# Fitting a minibinder to a Vgr OB-fold domain

How can a small protein grip a surface where hydrophobic side chains lie among charged and polar ones? It has to cover the greasy parts while giving partners to the polar groups it takes away from water. Our target is the OB-fold domain of a Gp5/type VI secretion system Vgr protein from Eubacteriales.

Target sequence: MQGYYVGRVSNIDTEKGYVKVTYPEYDNTVSEWLPLLAFEYQMPEIGALVATFLDDERGNGICFGKIYSNEQKPPANVGYKKIVDGMEITKKDNVFSVKFDDNNYIRFSGGTMTIKADKVNIIDNTEG

Starting binder, 63 residues: GERYPLFDANGKPLGYYDPDVSIEFVEKMLAEAEEALKKDPDNPRLKRSVAHHKAALAEMRAQ

Computed backbone of the complex, before any changes:
Amino acid sequence: MQGYYVGRVSNIDTEKGYVKVTYPEYDNTVSEWLPLLAFEYQMPEIGALVATFLDDERGNGICFGKIYSNEQKPPANVGYKKIVDGMEITKKDNVFSVKFDDNNYIRFSGGTMTIKADKVNIIDNTEG
Amino acid sequence: GERYPLFDANGKPLGYYDPDVSIEFVEKMLAEAEEALKKDPDNPRLKRSVAHHKAALAEMRAQ
Repeated sequence: MQGYYVGRVSNIDTEKGYVKVTYPEYDNTVSEWLPLLAFEYQMPEIGALVATFLDDERGNGICFGKIYSNEQKPPANVGYKKIVDGMEITKKDNVFSVKFDDNNYIRFSGGTMTIKADKVNIIDNTEG
Repeated sequence: GERYPLFDANGKPLGYYDPDVSIEFVEKMLAEAEEALKKDPDNPRLKRSVAHHKAALAEMRAQ
């Protein structure tokens, strides 16, 4: 199965940055371990829809990462959004934020920087 | 990688099983196929998909 194929992530090796990809439309054929394109360190989840290129008949190649689809939709109404274990980094209009939850975030909007947290420590380099 | 054939109780082929696939993936695919079958209960492709993933899980859990 050589060429460009879209499949589903069926296993993950986080230490090597590799994925196994299964192709349900091709009789559930399974790739060899494919290196993930190292754009950011974020492994796709099991079942994620991914784009791949297979360069031999054994199923070796590369995984380009997740693609958007009706079943894997992009975030709506934002200029940028990144989600890591529930933490969100967003840019929408003229608002930029890093948000852990409603009680813990940093927000830039309208010339104002807002820091919301239970405690804020500001530490300079004069400690010895 | 290595692939092993799967069969139903009557010896009919159900495709192949790859032991390098995660159990989590096969469980996810089975759940998706079962949900799709509820919406289209006479679909032979979905019936085969459910049978395939059930057989694969049985083999993987026996290891």

The target's site combines strand residues, including R8, S10, K20 and T22, with loop residues such as D27, N28, V30, W33 and I46. All structures and outcomes here are computed, and none has been checked by experiment. Each variant makes swaps in the binder and is compared with the current lead, initially the starting design.

## Variant 1

We swap E to L at position 24 and F to Y at 25. In the first helix, E24 rests against the target's I46, while F25 covers target R8, V9, S10, T22, I46 and G47. Judged against the current lead, the predicted hold is neither firmer nor looser.

L24 only grazes I46, and Y25 keeps the patch except G47, suggesting that either ring fits. Binder S22 loses a hydrogen bond to S10. The lead stands.

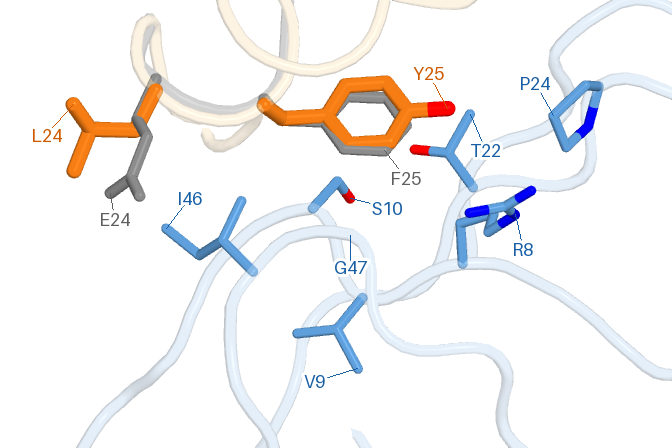
Swaps F to Y at 25 and E to L at 24 near target R8, S10, T22 and I46, with old side chains gray, new ones orange and target residues blue. The close-ups each come from a single predicted structure, whose polar contacts are dashed; the description keeps to bonds found in a majority of the models.

## Variant 2

Here we swap R to K at position 3, E to D at 32 and H to S at 52. R3 and E32 form salt bridges with target D27 and R8, respectively; H52 hydrogen-bonds to target N28. In the model, this appears to impair binding severely.

No reliable docking emerges. Every replacement is shorter, so lost reach is a plausible cause.

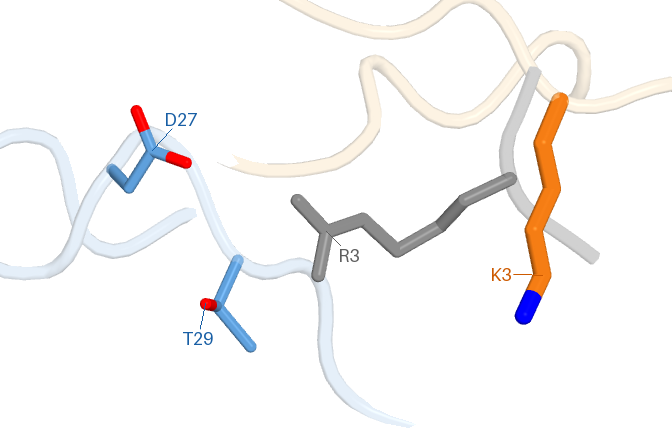
R to K at 3, overlaid on the lead's pose, with target D27 and T29.

## Variant 3

Change: R to N at position 3, E to F at 24 and F to S at 25, whose original residues meet target D27, I46 and the R8-to-G47 patch, respectively. Predicted effect on the hold: far looser.

The binder's placement becomes uncertain. Serine probably leaves the patch uncovered, though the other swaps may contribute.

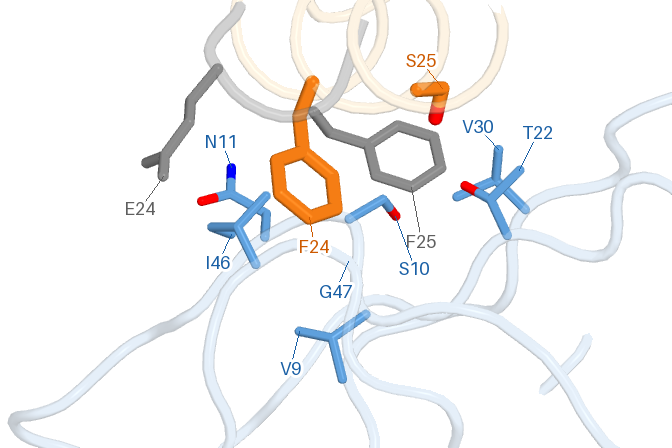
F to S at 25 and E to F at 24, overlaid on the lead's pose, near target S10, T22 and I46.

## Variant 4

We swap E to V at position 24, beside target I46, and E to D at 32, the partner of target R8. The predicted hold is about as firm as the lead's.

V24 brushes I46, and D32 loses the salt bridge. Binder S22 again drops a hydrogen bond, while binder D18, D20 and H52 gain contacts with target K20, W33 and N28, respectively, perhaps compensating. The lead is unchanged.

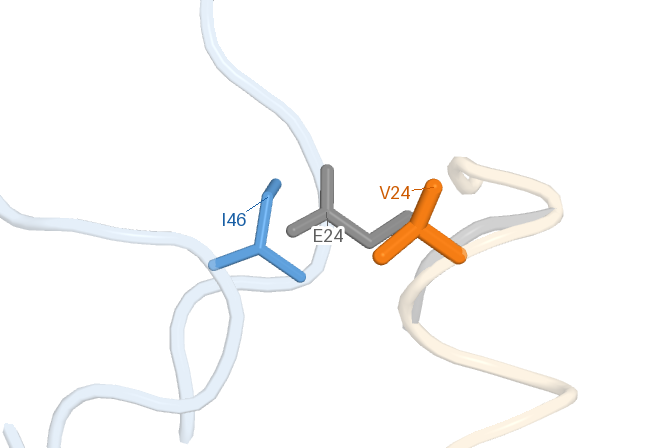
E to V at 24, beside target I46.

## Variant 5

The swaps are A to S at position 33, H to Q at 52 and H to F at 53. A33 has no lasting target contact; in the second helix, H52 hydrogen-bonds to target N28 and H53 skims it. Together they appear to enhance modeled binding.

Q52 hydrogen-bonds to both target D27 and N28, F53 lies against N28, and S33 stays uninvolved. Binder D18 gains a salt bridge to target K20, and binder D20 engages target W33. Glutamine's flexible amide plausibly suits this polar loop, but no swap is isolated. This becomes the current lead.

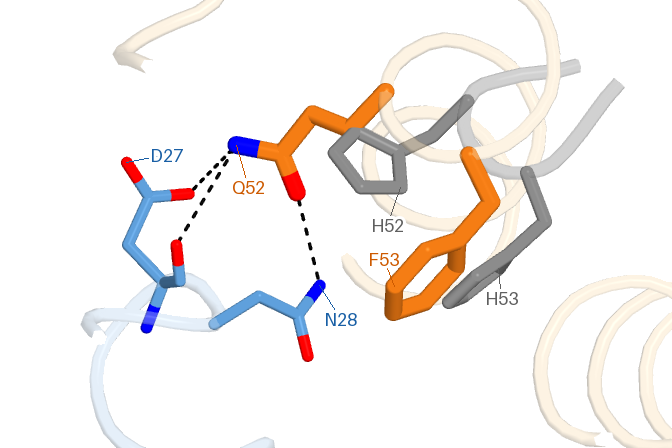
H to Q at 52 and H to F at 53, with target D27 and N28.

## Variant 6

Change: V to T at position 21, R to Q at 48 and Q to G at 52. V21 nestles against target S10 and V30, R48 pairs with target D27, and Q52 bonds to D27 and N28. Predicted effect: a much looser hold.

No dependable complex results. Removing two partners of D27 while making a hydrophobic contact more polar may explain it.

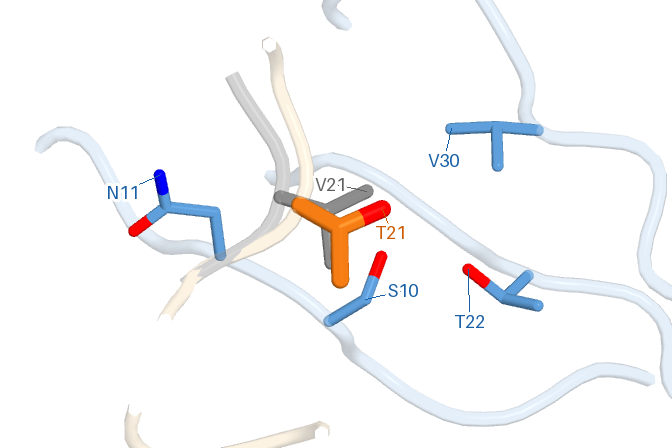
V to T at 21, among target S10, N11, T22 and V30.

## Variant 7

We swap E to D at position 32, opposite target R8, and Q to I at 52, opposite target D27 and N28. Against the lead, the predicted grip is far weaker.

The model cannot place the binder with confidence. Since D32 is tolerated in variant 4, suspicion falls on isoleucine, whose side chain cannot hydrogen-bond.

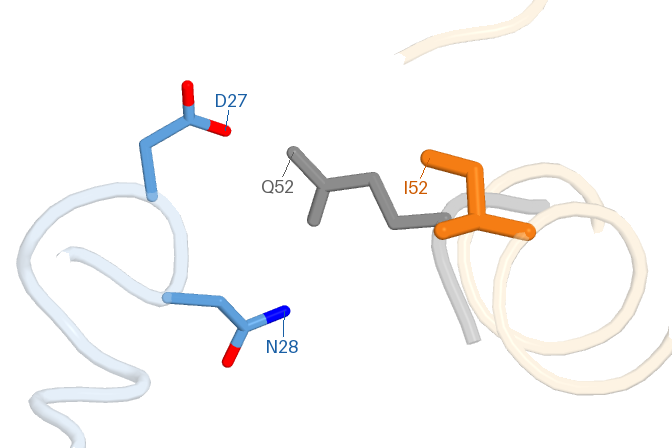
Q to I at 52, facing target D27 and N28.

## Variant 8

Next come F to Y at position 7, in the binder's first strand, and A to E at 9, in a loop. Neither original residue keeps contact with the target. The pair appears to strengthen modeled binding.

The new residues also stay off the target, so contacts do not explain the gain. An effect on the binder's own fold is possible. Both swaps join the current lead.

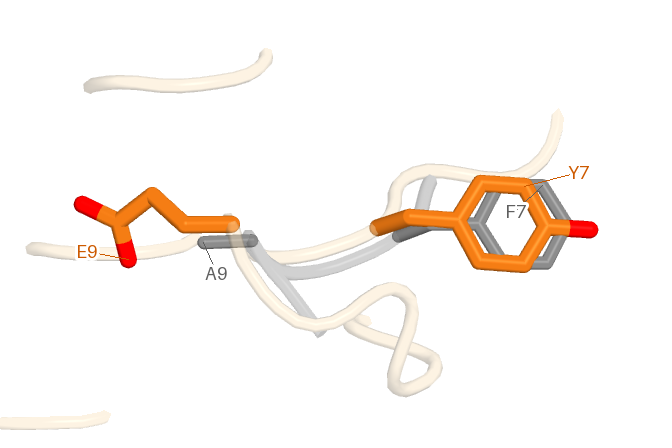
F to Y at 7 and A to E at 9, with no target residue near enough to draw.

## Variant 9

Change: G to I at position 1, F to Y at 25 and K to I at 28. G1's backbone hydrogen-bonds to target E32, F25 covers its patch, and K28 touches target G47 near the like-charged R8. Predicted effect: a looser hold.

I1 disengages, Y25 misses V9 and G47, and I28 meets target I46. The D18 salt bridge to target K20 and the D20 contacts with target W33 vanish, probably outweighing any relief of repulsion.

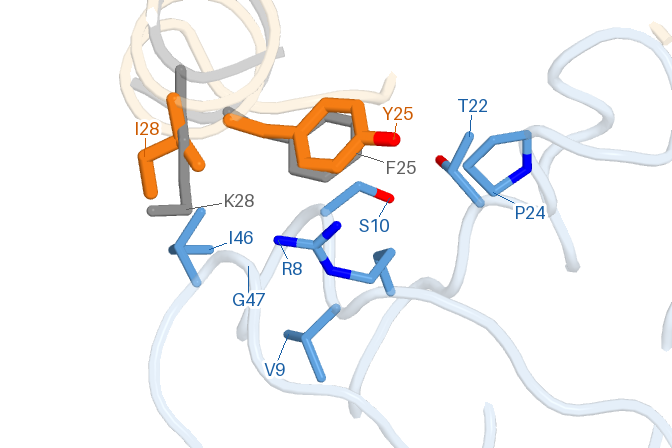
F to Y at 25 and K to I at 28, near target R8, T22, I46 and G47.

## Variant 10

We swap D to F at position 18, Q to F at 52 and F to Y at 53. D18 meets target K20 and V30, Q52 bonds to target D27 and N28, and F53 leans on N28. The predicted hold is much looser than the lead's.

No trustworthy arrangement appears. Phenylalanines can replace neither the salt bridge nor the hydrogen bonds, a likely cause.

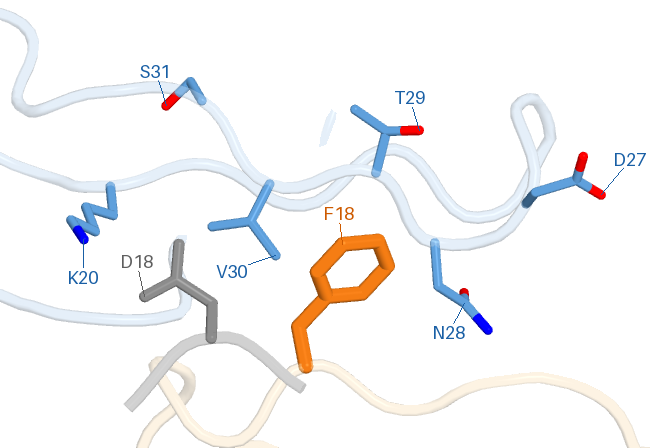
D to F at 18, near target K20, N28 and V30.

## Variant 11

The swaps are S to I at position 22 and F to T at 25. S22 hydrogen-bonds to the backbone of target S10 and touches N11; F25 covers the neighboring patch. Modeled binding appears greatly impaired.

The docking is unresolved. Isoleucine may crowd the target strand, while threonine offers much less surface than a ring.

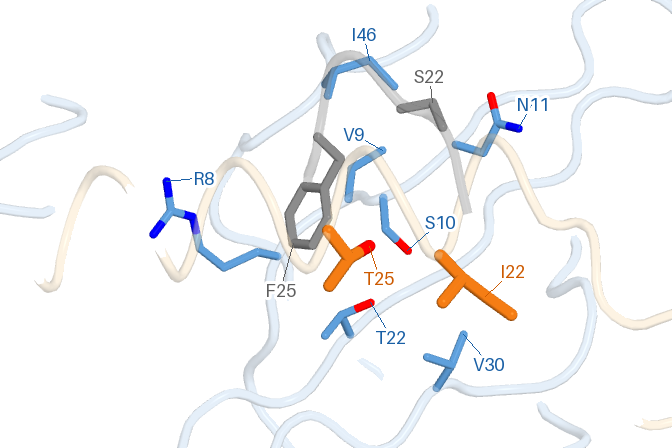
F to T at 25 and S to I at 22, overlaid on the lead's pose, near target S10, N11 and T22.

## Variant 12

Change: E to Y at position 24, F to T at 25 and R to Y at 48, whose original residues meet target I46, the patch around it and D27, respectively. Predicted effect: a far looser hold.

Again the placement is unreliable. As in variant 3, a ring at 24 does not seem to replace one at 25, though losing R48's charge may also matter.

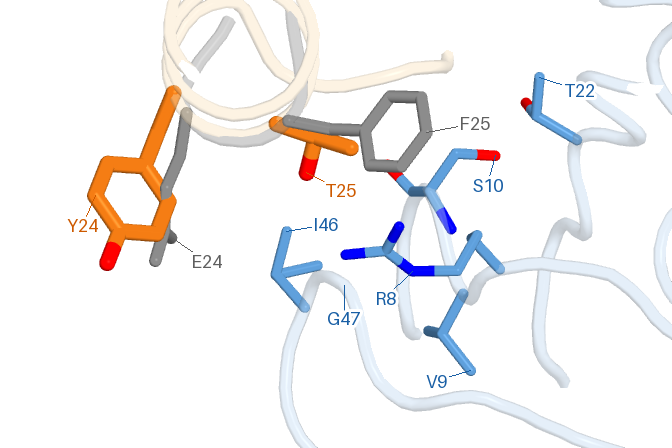
F to T at 25 and E to Y at 24, overlaid on the lead's pose, near target R8, T22 and I46.

## Variant 13

We swap D to E at position 20, V to G at 21 and S to D at 22. In this binder loop, D20 meets target N11, K20 and W33, V21 meets S10 and V30, and S22 meets S10 and N11. The predicted hold falls far below the lead's.

No convincing complex forms. Glycine gives up packing, and aspartate may place charge against the target's backbone.

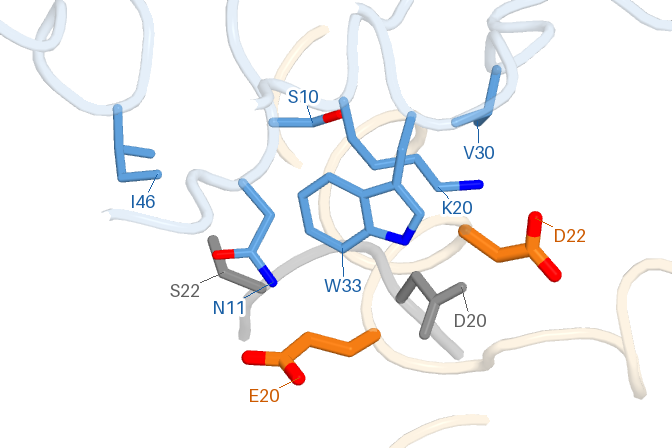
S to D at 22 and D to E at 20, overlaid on the lead's pose, near target S10, N11, K20 and W33.

## Variant 14

Here we swap D to N at position 20, R to K at 48 and S to A at 49. D20 and R48 form salt bridges with target K20 and D27, respectively; S49 hydrogen-bonds to target N28. Modeled binding appears to suffer badly.

The binder finds no credible position. Though conservative, these swaps remove a charge, a guanidinium group and a hydroxyl, probably weakening two regions at once.

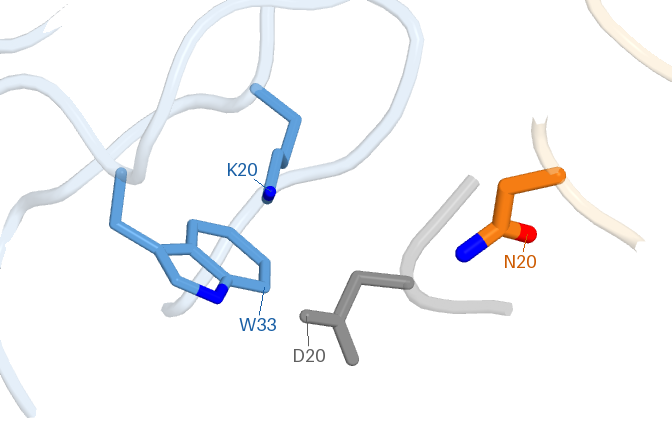
D to N at 20, with target K20 and W33.

## Variant 15

Change: D to N at position 18, F to Y at 25 and Q to R at 52, whose original residues meet target K20 and V30, the R8-to-G47 patch, and D27 and N28, respectively. Predicted effect: a much looser hold.

The binder shifts. N18 keeps V30 and bonds to target N28's backbone, Y25 loses V9, and R52 finds no lasting partner. Both salt bridges to target K20 disappear, as does binder G1's hydrogen bond. New contacts from binder R3, D20 and K28 apparently cannot compensate.

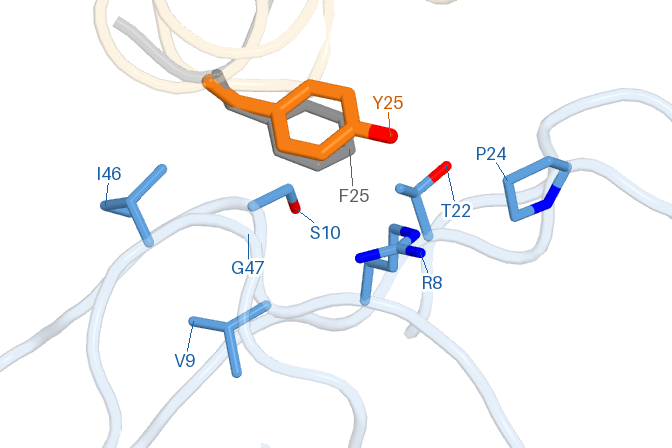
F to Y at 25, among target R8, S10, T22, I46 and G47.

## Variant 16

We swap F to M at position 25, K to I at 28 and R to Q at 45. F25 covers its patch, K28 touches target G47, and R45 grazes target P24. The predicted hold is far looser than the lead's.

M25 retains only R8, S10 and I46, I28 meets I46, and Q45 disengages. Binder G1, D18 and D20 lose polar contacts. Methionine probably covers the patch less well than a flat ring.

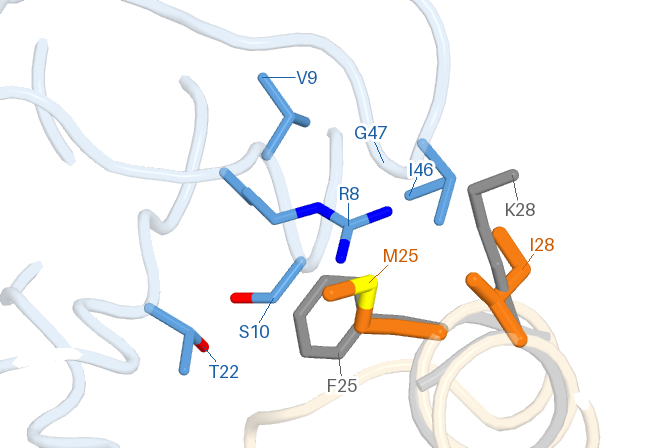
F to M at 25 and K to I at 28, near target R8, S10, T22 and I46.

## What this target asks of a binder

The best design is variant 8, predicted to bind far better than the start, with a confidently modeled interface. It carries Y7, E9, S33, Q52 and F53.

Final sequence: GERYPLYDENGKPLGYYDPDVSIEFVEKMLAESEEALKKDPDNPRLKRSVAQFKAALAEMRAQ

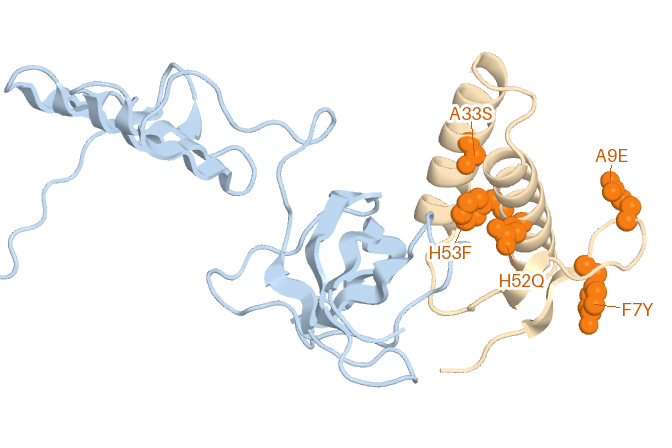
The final complex, with target pale blue, binder pale orange and side chains differing from the start as orange spheres.

The predictions favor an aromatic ring at binder position 25, over the target's patch around S10, T22 and I46. Phenylalanine is the best supported; tyrosine is tolerated in one combination. In the binder's loop, they favor aspartates at 18 and 20 for target K20, hydrophobic V21 for target V30, and small S22 against target S10's backbone. The target's D27 and N28 appear to want binder R48 for charge, S49 and Q52 for hydrogen bonds, and F53 for packing.

Binder positions 24 and 32 look more forgiving. The predictions discourage small side chains at 25, loss of the acidic loop residues, and tiny, hydrophobic or arginine replacements at 52. Because swaps always come in groups, these preferences remain inferences.